# Designing an antibody Fv against a DUF3253 protein

The target is a DUF3253 domain-containing protein from Alphaproteobacteria.

Target sequence: MSETIEDLVFRLASERGLGKTICPTEAAKAAAEQRGEEDWHGRLSDVRAAAVRLARRGKLAVYRKGKPVDPNNFKGIYRIGLPAPDAADETEPEAEAVITDAERSDGGDD

Starting Fv, numbered sequentially along each chain: VH: QVQLQESGPGLVKPSQTLSLTCSFSGFSLSTIGTGIGWIRQPSGKGLEWLAHIFYDDEKDYNPSLKSRLTISKDTSKNQVSLKITSVTAADTAVYFCARIAITFLRLDSWGQGTLVTVSS VL: DIQMTQSTSSLSASVGDRVTITCRASQSILKSLNWYQQKPGKAVKLLIYWASILQSGVPSRFSGSGSGTDYTLTISSLQQEDFATYFCQQVHSVPWTFGQGTKLEIK

In silico complex, binder last:
């Protein structure tokens, strides 16, 4: 396969579209399928590393509960998506998150 | 009131090293989510991205200039420098620096540019 | 490397016209495309990012669209201050590359 996991994660999140997210499980399953692997669980750490690199370079963002988080400092359930246009400019400074009234989510986790 | 200003030597002889400085105000490179990029434009031609450096010291260089480029920052002085070694006439251009908003990787504020001519 | 092509290098138009400028990538860039305006003696100005998002402070007569390899910038009713050179830029992968520019001139 010529598609890296980083390229795959970026493609899936971009195809999902602005204002929407993918879960790490669906990316891991896609990565395993492309490689002929039956077990996708081993790809979850690769997907997380790819999501973090993409977020550090401005291509994607990591989300928790519909809000973007610092890609270098988060724990627990997360989703991956395109950055929010105006909110991303205001939410990437210091580690302390700004509280918003709106929650942006397109569904539950796997 | 984000402002960026390029400074450079104006005239450089072939084979010498071109040194450029971007001095900026209204933001800091210690701020998460920022960077500085260098772009050049030969007379009457298009724009060419050269290099960038982000707040966390991550860098990328245009491979077409191979190892001739070095970018560095001095966060305390609000300055970013670019060196281009072994210049030729092909390096004659207007050189711009610009702030990068890391979100969507957009060059959202540009300096006015400084002309550098490589001539004997 | 991803090549960006603006097939029209110069375009003549009148105030009030609708103008469309095109930009083609040599491979899919997944909307990772910015548009810039350049006027002599002025700093380059970001207009559009992510193919279609209008930069703050840019007049709403500017809009962008496209996906995959084909992208457009549209000025819905041209104003005197819009005569400039327009560049597209992909930020999908390093090296970041620009189109060669489209100069918009008064007819």
């Amino acid at each position: 396969m010529s598609e890296t996991i980083e390229d795959l994660v970026f493609r899936l999140a971009s195809e999902r579209g602005l204002g929407k997210t993918i879960c790490p499980t669906e990316a891991a399953k896609a990565a395993a399928e492309q490689r002929g692997e039956e077990d996708w669980h081993g790809r979850l750490s690769d997907v997380r590393a790819a999501a973090v690199r993409l977020a550090r370079r401005g291509k994607l963002a990591v989300y928790r509960k519909g809000k973007p988080v610092d890609p270098n400092n988060f724990k627990g359930i997360y989703r991956i998506g395109l950055p929010a246009p105006d909110a991303a400019d205001e939410t990437e400074p210091e580690a302390e998150a700004v509280i918003t009234d709106a929650e942006r989510s397109d569904g539950g986790d796997d | 009131q984000v402002q960026l200003q390029e400074s450079g030597p104006g005239l450089v002889k072939p084979s010498q090293t071109l040194s450029l400085t971007c001095s900026f105000s209204g933001f800091s490179l210690s701020t998460i989510g920022t960077g500085i990029g260098w772009i050049r434009q030969p007379s009457g031609k298009g724009l060419e991205w050269l290099a960038h450096i982000f707040y966390d010291d991550e860098k990328d260089y245009n491979p077409s200039l191979k190892s001739r480029l070095t970018i560095s920052k001095d966060t305390s002085k609000n300055q970013v420098s670019l060196k281009i070694t072994s210049v030729t006439a092909a390096d004659t251009a207007v050189y711009f620096c610009a702030r990068i908003a890391i979100t969507f990787l957009r060059l959202d504020s540009w300096g006015q540019g400084t002309l550098v001519t490589v001539s004997s | 490397d991803i090549q960006m092509t603006q097939s029209t290098s110069s375009l003549s138009a009148s105030v009030g016209d609708r103008v469309t400028i095109t930009c083609r990538a040599s491979q899919s860039i997944l909307k990772s495309l910015n548009w810039y305006q350049q006027k002599p003696g002025k700093a380059v100005k970001l207009l559009i990012y992510w193919a279609s998002i209008l930069q703050s402070g840019v007049p709403s007569r500017f809009s962008g669209s496209g996906s995959g390899t084909d992208y457009t910038l549209t000025i819905s009713s041209l104003q005197q201050e819009d005569f400039a050179t327009y560049f597209c830029q992909q930020v999908h992968s390093v090296p970041w590359t620009f189109g060669q520019g489209t100069k918009l001139e008064i007819k």

The structures and binding effects here are model predictions, so experiments could tell a different story.

## 1. Heavy-chain L105W and R106Y, light-chain H92D

Heavy-chain L105 rests on target R57 and G58, while R106 has no steady partner. Light-chain H92 touches target F10 and makes a backbone hydrogen bond to K59.

This candidate is predicted to bind far worse than the starting design, which remains the template. No reliable pose emerges, so the cause is unclear.

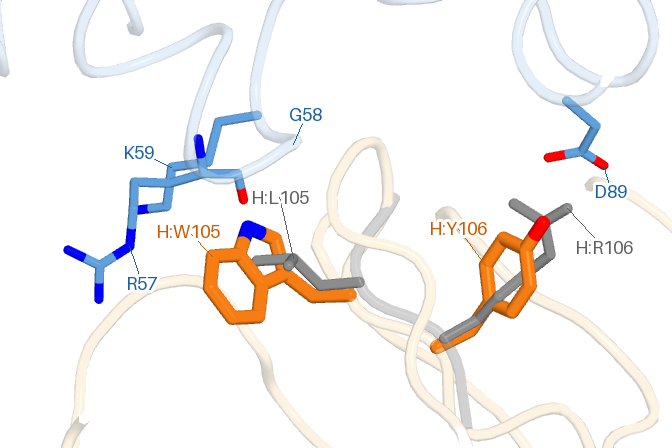
Heavy-chain L105W and R106Y overlaid on the template's pose, with old side chains gray, new ones orange, and target R57, G58, K59 and D89 blue. Each close-up shows one of several predicted models, with close polar atoms joined by dashes; the text goes by what most predictions agree on, which may be fewer bonds.

## 2. Heavy-chain R106D, light-chain Y49S

Heavy-chain R106 reverses its charge, and light-chain Y49, a framework residue lying against target P85, loses its ring.

The modelled complex is far less stable. Its geometry is uncertain, though losing aromatic packing against proline is a plausible cost.

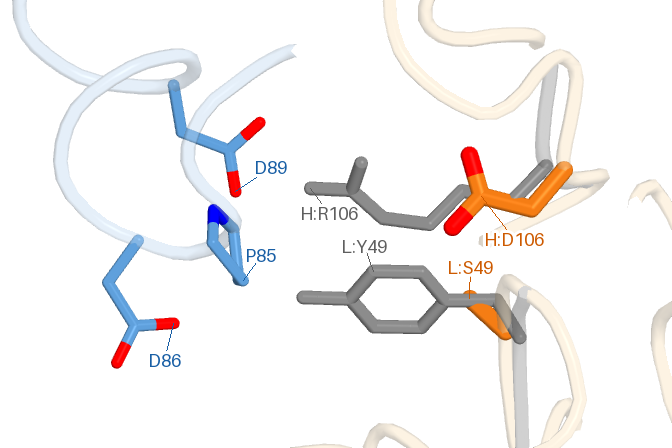
Light-chain Y49S and heavy-chain R106D overlaid on the template's pose, near target P85, D86 and D89.

## 3. Heavy-chain T103G, light-chain H92L

Glycine removes the heavy-chain CDR-H3 side chain that meets target P83. Leucine replaces light-chain H92 beside target F10 and K59.

The predicted interaction is badly undermined, leaving no dependable pose. Glycine may loosen the loop, but the two effects cannot be separated.

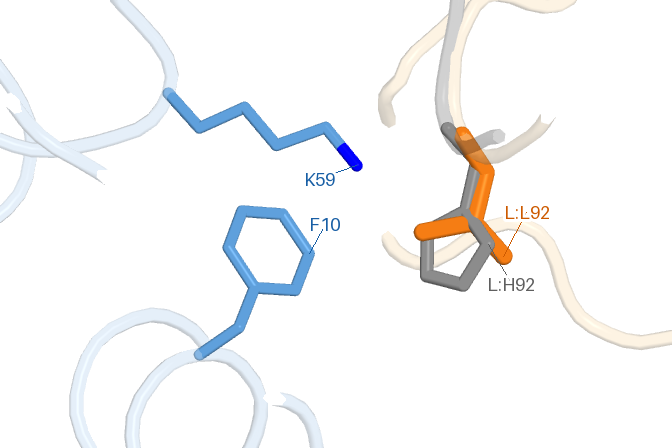
Light-chain H92L beside target F10 and K59.

## 4. Heavy-chain I32L, light-chain I53H

Heavy-chain I32 in CDR-H1 has no consistent contact, whereas light-chain I53 in CDR-L2 nestles against target L18 and P85.

Predicted binding is far weaker than the template's. The Fv cannot be placed confidently, but polar histidine may suit that greasy patch poorly.

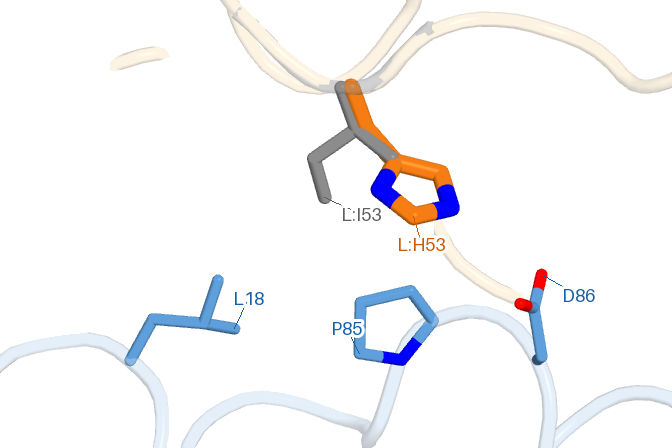
Light-chain I53H overlaid on the template's pose, near target L18, P85 and D86.

## 5. Heavy-chain E58Y, light-chain I53L and H92V

Heavy-chain E58 in CDR-H2 forms salt bridges with target R56 and R57. Light-chain I53 meets target L18 and P85, and light-chain H92 meets target F10 and K59.

The computed complex is more stable, and this candidate becomes the template. Both light-chain replacements keep their contacts, and heavy-chain Y58 lies against target R57. The pose shifts, breaking heavy-chain D60's salt bridge to R57 and bringing heavy-chain D108 near the like-charged target D89. Aromatic packing on arginine may offset those costs, though no mutation earns the credit alone.

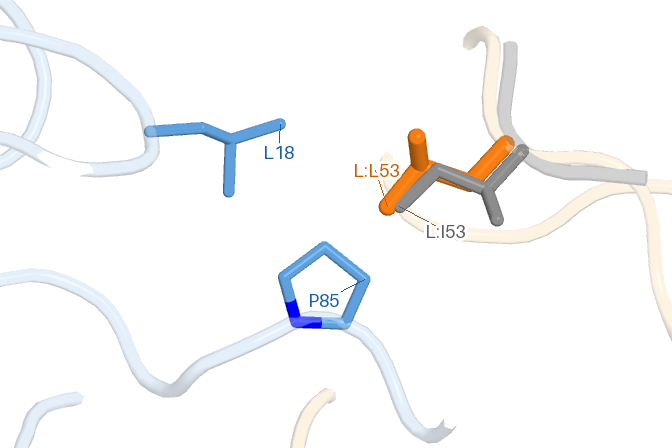
Light-chain I53L beside target L18 and P85.

## 6. Light-chain L53I and V91E

Light-chain L53, against target L18 and P85, returns to isoleucine. Light-chain V91 in CDR-L3, which grazes target K59, becomes acidic.

The predicted interaction is greatly reinforced, and both mutations carry forward. Isoleucine keeps the same partners, while glutamate finds no steady one. In the shifted pose, heavy-chain F104 reaches target L82 and heavy-chain L105 reaches target K59. Heavy-chain I102 leaves target G58, and heavy-chain R106 loses a salt bridge to target D89. The gain may come from reseating CDR-H3.

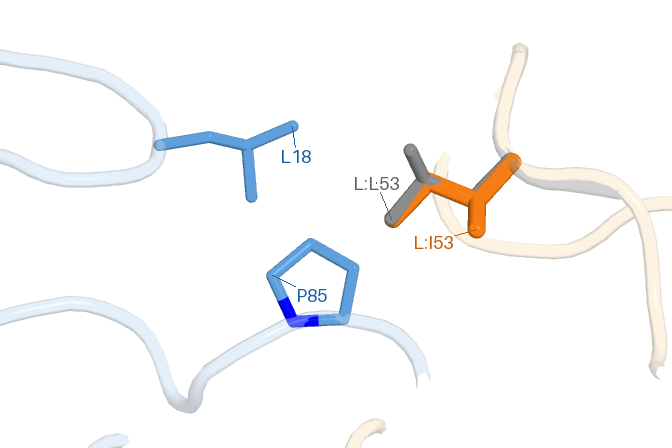
Light-chain L53I near target L18 and P85, with the old binder overlaid on the new pose.

## 7. Heavy-chain Y58E, I102K and T103G

In the template, heavy-chain Y58 contacts target R57, I102 contacts target A88 and D89, and T103 contacts target P83.

According to the prediction, this candidate binds far worse. Glutamate pairs with target R57, but lysine only brushes target D86, and glycine hardly reaches target P83. As the pose shifts, heavy-chain F104 gains target P85 but loses its backbone hydrogen bond with target G58, possibly an important anchor.

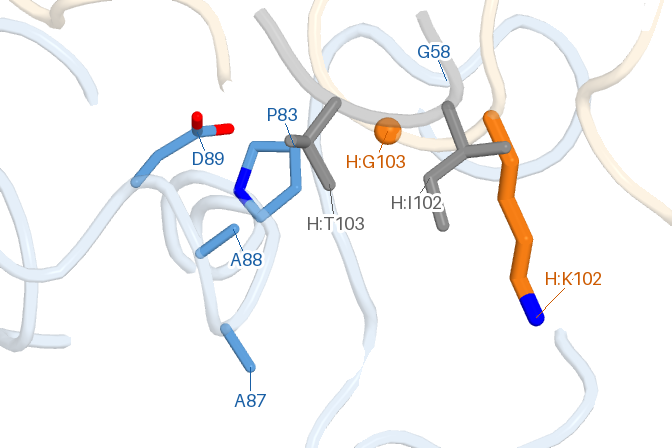
Heavy-chain T103G and I102K near target G58, P83, A88 and D89.

## 8. Heavy-chain F54W and T103G

Heavy-chain F54, a CDR-H2 residue against target R57, grows larger, and T103 again gives up its side chain beside target P83.

The modelled complex is much less stable. Tryptophan keeps the arginine contact, while heavy-chain F104 and L105 pick up target P85 and G58, respectively. Yet the pose shifts and F104's backbone bond disappears again. That repetition suggests threonine helps hold the loop in shape.

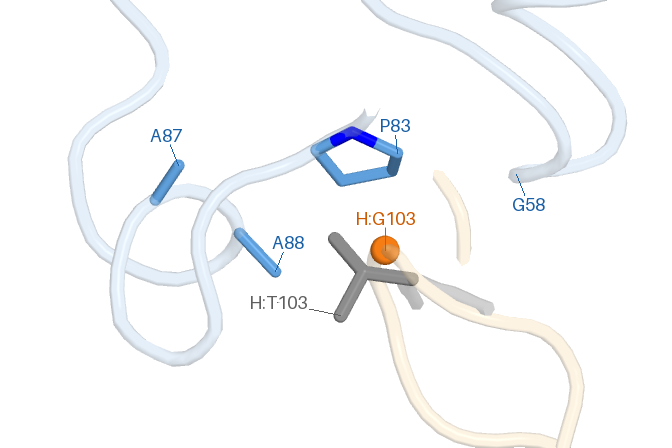
Heavy-chain T103G near target G58, P83, A87 and A88.

## 9. Heavy-chain F54R, light-chain I53T

Arginine replaces the heavy-chain ring against target R57, and threonine replaces the light-chain isoleucine against target L18 and P85.

These mutations severely weaken the predicted interaction. Without a trustworthy pose, charge repulsion and lost hydrophobic packing are only possible explanations.

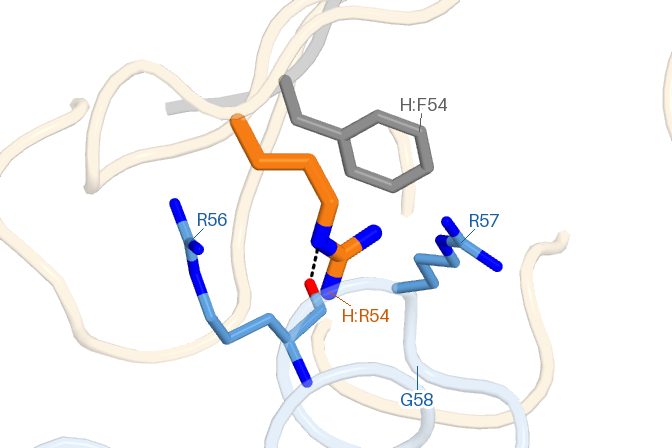
Heavy-chain F54R near target R56, R57 and G58.

## 10. Heavy-chain L29F and I102K

Heavy-chain L29 in CDR-H1 makes no lasting contact, while I102 sits against target A88 and D89.

This candidate is predicted to bind better and becomes the template. Heavy-chain K102 lies along target A87 and A88 and hydrogen-bonds to the backbone of A87 and E90. Heavy-chain F29 has no steady partner, but nearby I32 now meets target P71. Lysine's long, amine-tipped chain seems suited to this acidic loop. However, it does not rescue candidate 7, and F29 may help indirectly.

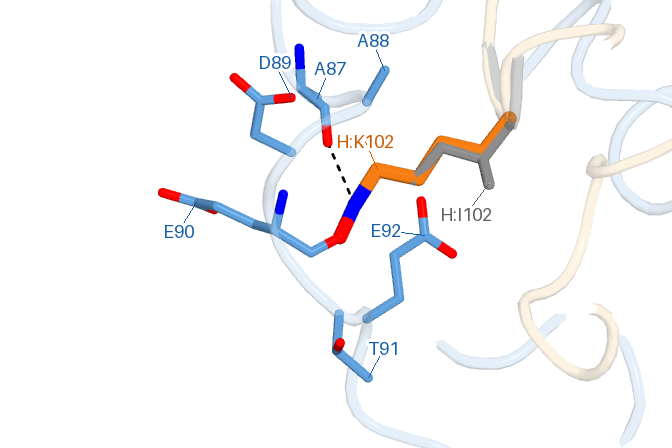
Heavy-chain I102K beside target A87 through E92.

## 11. Heavy-chain Y55R and Y58F, light-chain V92P

Heavy-chain Y55 skims target R56, R57 and N72, and heavy-chain Y58 leans on target R57. Light-chain V92 makes a backbone hydrogen bond to target K59.

The computed complex is far less stable. Phenylalanine and proline preserve the earlier contacts, and proline adds target F10, so the contacts explain little. The new arginine has no steady partner and may be repelled by the target's arginines.

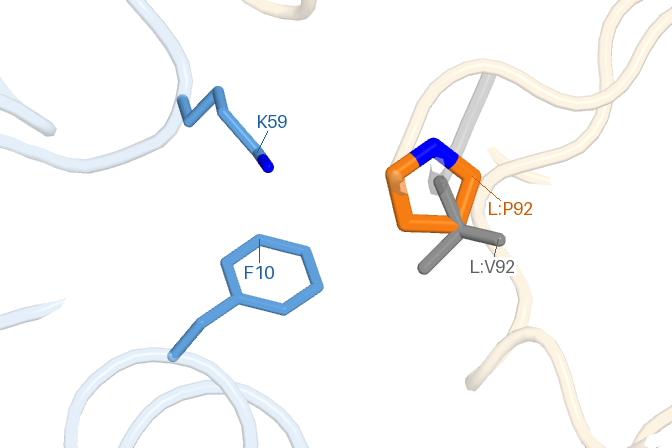
Light-chain V92P beside target F10 and K59.

## 12. Heavy-chain Y55E and Y58E, light-chain W50V

Both heavy-chain tyrosines near target R57 become acidic. Light-chain W50 in CDR-L2, which covers target L18 and L82, shrinks.

The predicted interaction is undermined. Both glutamates form salt bridges with target R57, and heavy-chain E55 and D56 pair with target R56. However, valine loses the tryptophan's contacts, and heavy-chain L105 leaves target R57. The added charge pairs apparently cannot repay the lost packing.

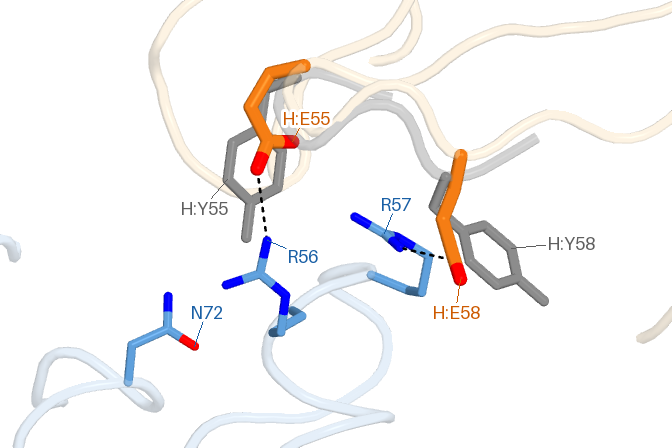
Heavy-chain Y55E and Y58E near target R56, R57 and N72.

## 13. Heavy-chain I32M, light-chain L30M and Y49R

Heavy-chain I32 touches target P71, and light-chain L30 in CDR-L1 touches target F10 and R11. Light-chain Y49 now hydrogen-bonds to the backbone of target D86.

Predicted binding falls far below the template's. Both methionines keep their partners, but arginine trades the hydrogen bond for a salt bridge with target E90. The pose shifts, and heavy-chain D56 pairs with target R56. Losing the tyrosine may outweigh these gains.

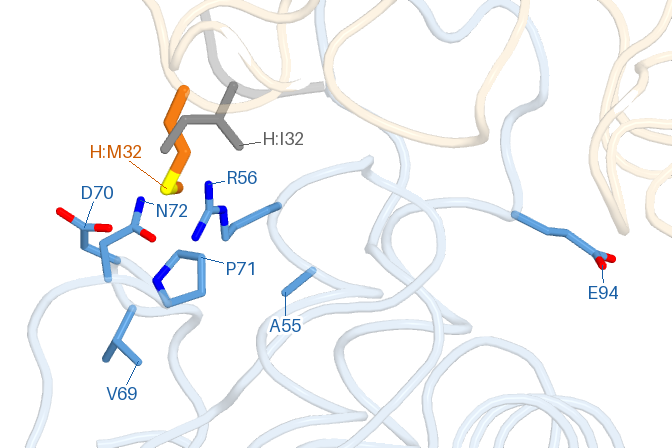
Heavy-chain I32M near target R56, D70, P71 and N72.

## 14. Heavy-chain Y55W, light-chain Y49K

Heavy-chain Y55, only glancing off target R56, R57 and N72, gets a larger ring. Lysine replaces the light-chain tyrosine bonded to target D86.

The modelled complex is much less stable. Tryptophan and heavy-chain D56 engage target R56, lysine bonds to the backbone of target P85, and heavy-chain I32 loses target P71. A flexible cation again seems a poor substitute for tyrosine, though its effect is not isolated.

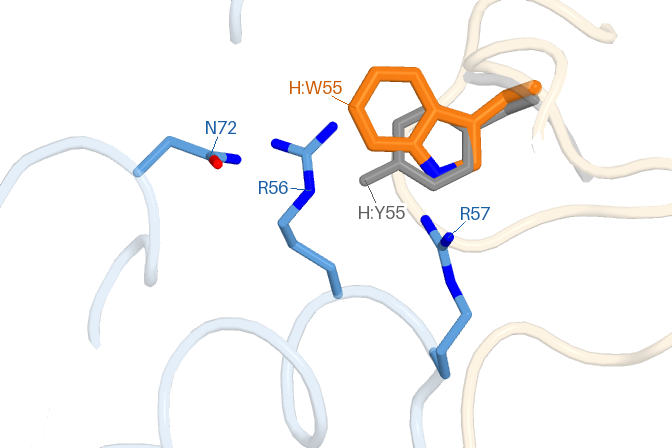
Heavy-chain Y55W near target R56, R57 and N72, with the old binder overlaid on the new pose.

## 15. Heavy-chain G33E, light-chain Y49K

Heavy-chain G33 in CDR-H1 lightly touches target R56, R57 and G58. Light-chain Y49, the partner of target D86, again becomes lysine.

The computed interaction is sharply weakened, with no convincing pose. Glutamate may crowd a tight space, or the tyrosine's loss may be enough.

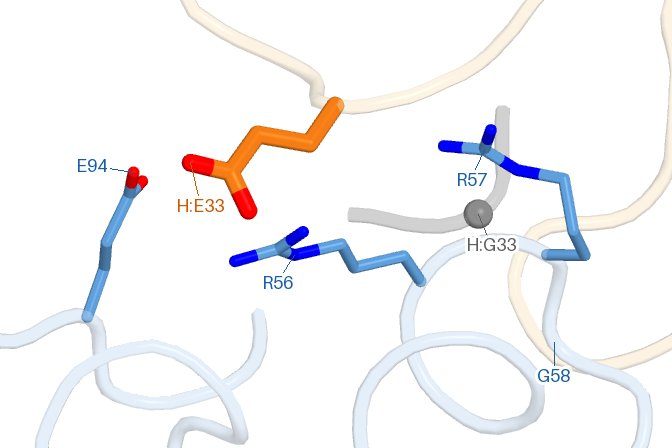
Heavy-chain G33E overlaid on the template's pose, near target R56, R57 and G58.

## 16. Heavy-chain G33A and R106T

Heavy-chain G33 gains a methyl group beside target R56 through G58. Threonine replaces heavy-chain R106, which in this template forms a salt bridge with target D86.

This candidate is predicted to bind worse. Alanine makes only faint contacts and threonine no steady ones, so the lost salt bridge is a likely contributor.

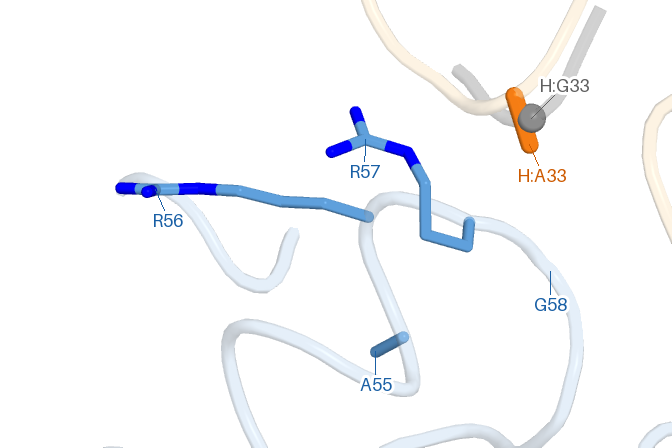
Heavy-chain G33A near target A55 through G58.

## What the target wants

The best design is candidate 10, predicted to bind far better than the start and modelled with a confident interface. It carries heavy-chain L29F, E58Y and I102K, plus light-chain V91E and H92V.

Final Fv: VH: QVQLQESGPGLVKPSQTLSLTCSFSGFSFSTIGTGIGWIRQPSGKGLEWLAHIFYDDYKDYNPSLKSRLTISKDTSKNQVSLKITSVTAADTAVYFCARIAKTFLRLDSWGQGTLVTVSS VL: DIQMTQSTSSLSASVGDRVTITCRASQSILKSLNWYQQKPGKAVKLLIYWASILQSGVPSRFSGSGSGTDYTLTISSLQQEDFATYFCQQEVSVPWTFGQGTKLEIK

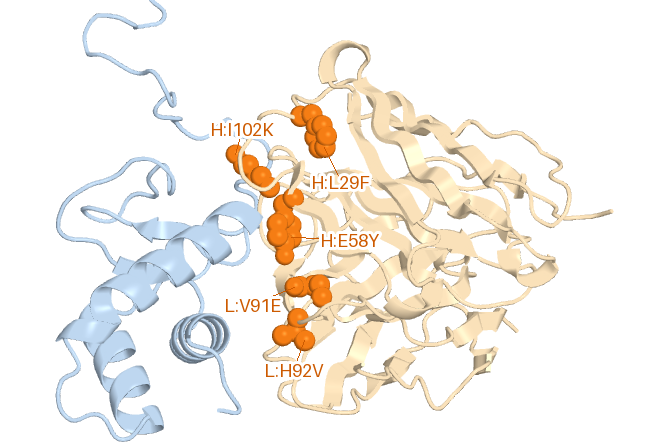
The final complex, with the target pale blue, the binder pale orange, and side chains that differ from the start as orange spheres.

Because mutations come in groups, preferences at single positions are inferences. The predictions favor a heavy-chain CDR-H3 with threonine at 103 and hydrophobic residues at 104 and 105, preserving the backbone bond to target G58. On either side, positively charged heavy-chain K102 and R106 engage the target's acidic loop. Around target R57, they favor aromatic heavy-chain F54 and Y58 alongside acidic D56.

On the light chain, they favor bulky W50 and branched I53 over target L18, L82 and P85. Aliphatic light-chain L30 covers target F10, light-chain V92 keeps the backbone bond to target K59, and light-chain Y49 reaches the backbone of target D86.

The predictions argue against glycine at heavy-chain 103, arginine at heavy-chain 54 or 55, polar residues at light-chain 53, and replacing light-chain Y49 or W50. Extra salt bridges seem a poor trade for packing and backbone hydrogen bonds.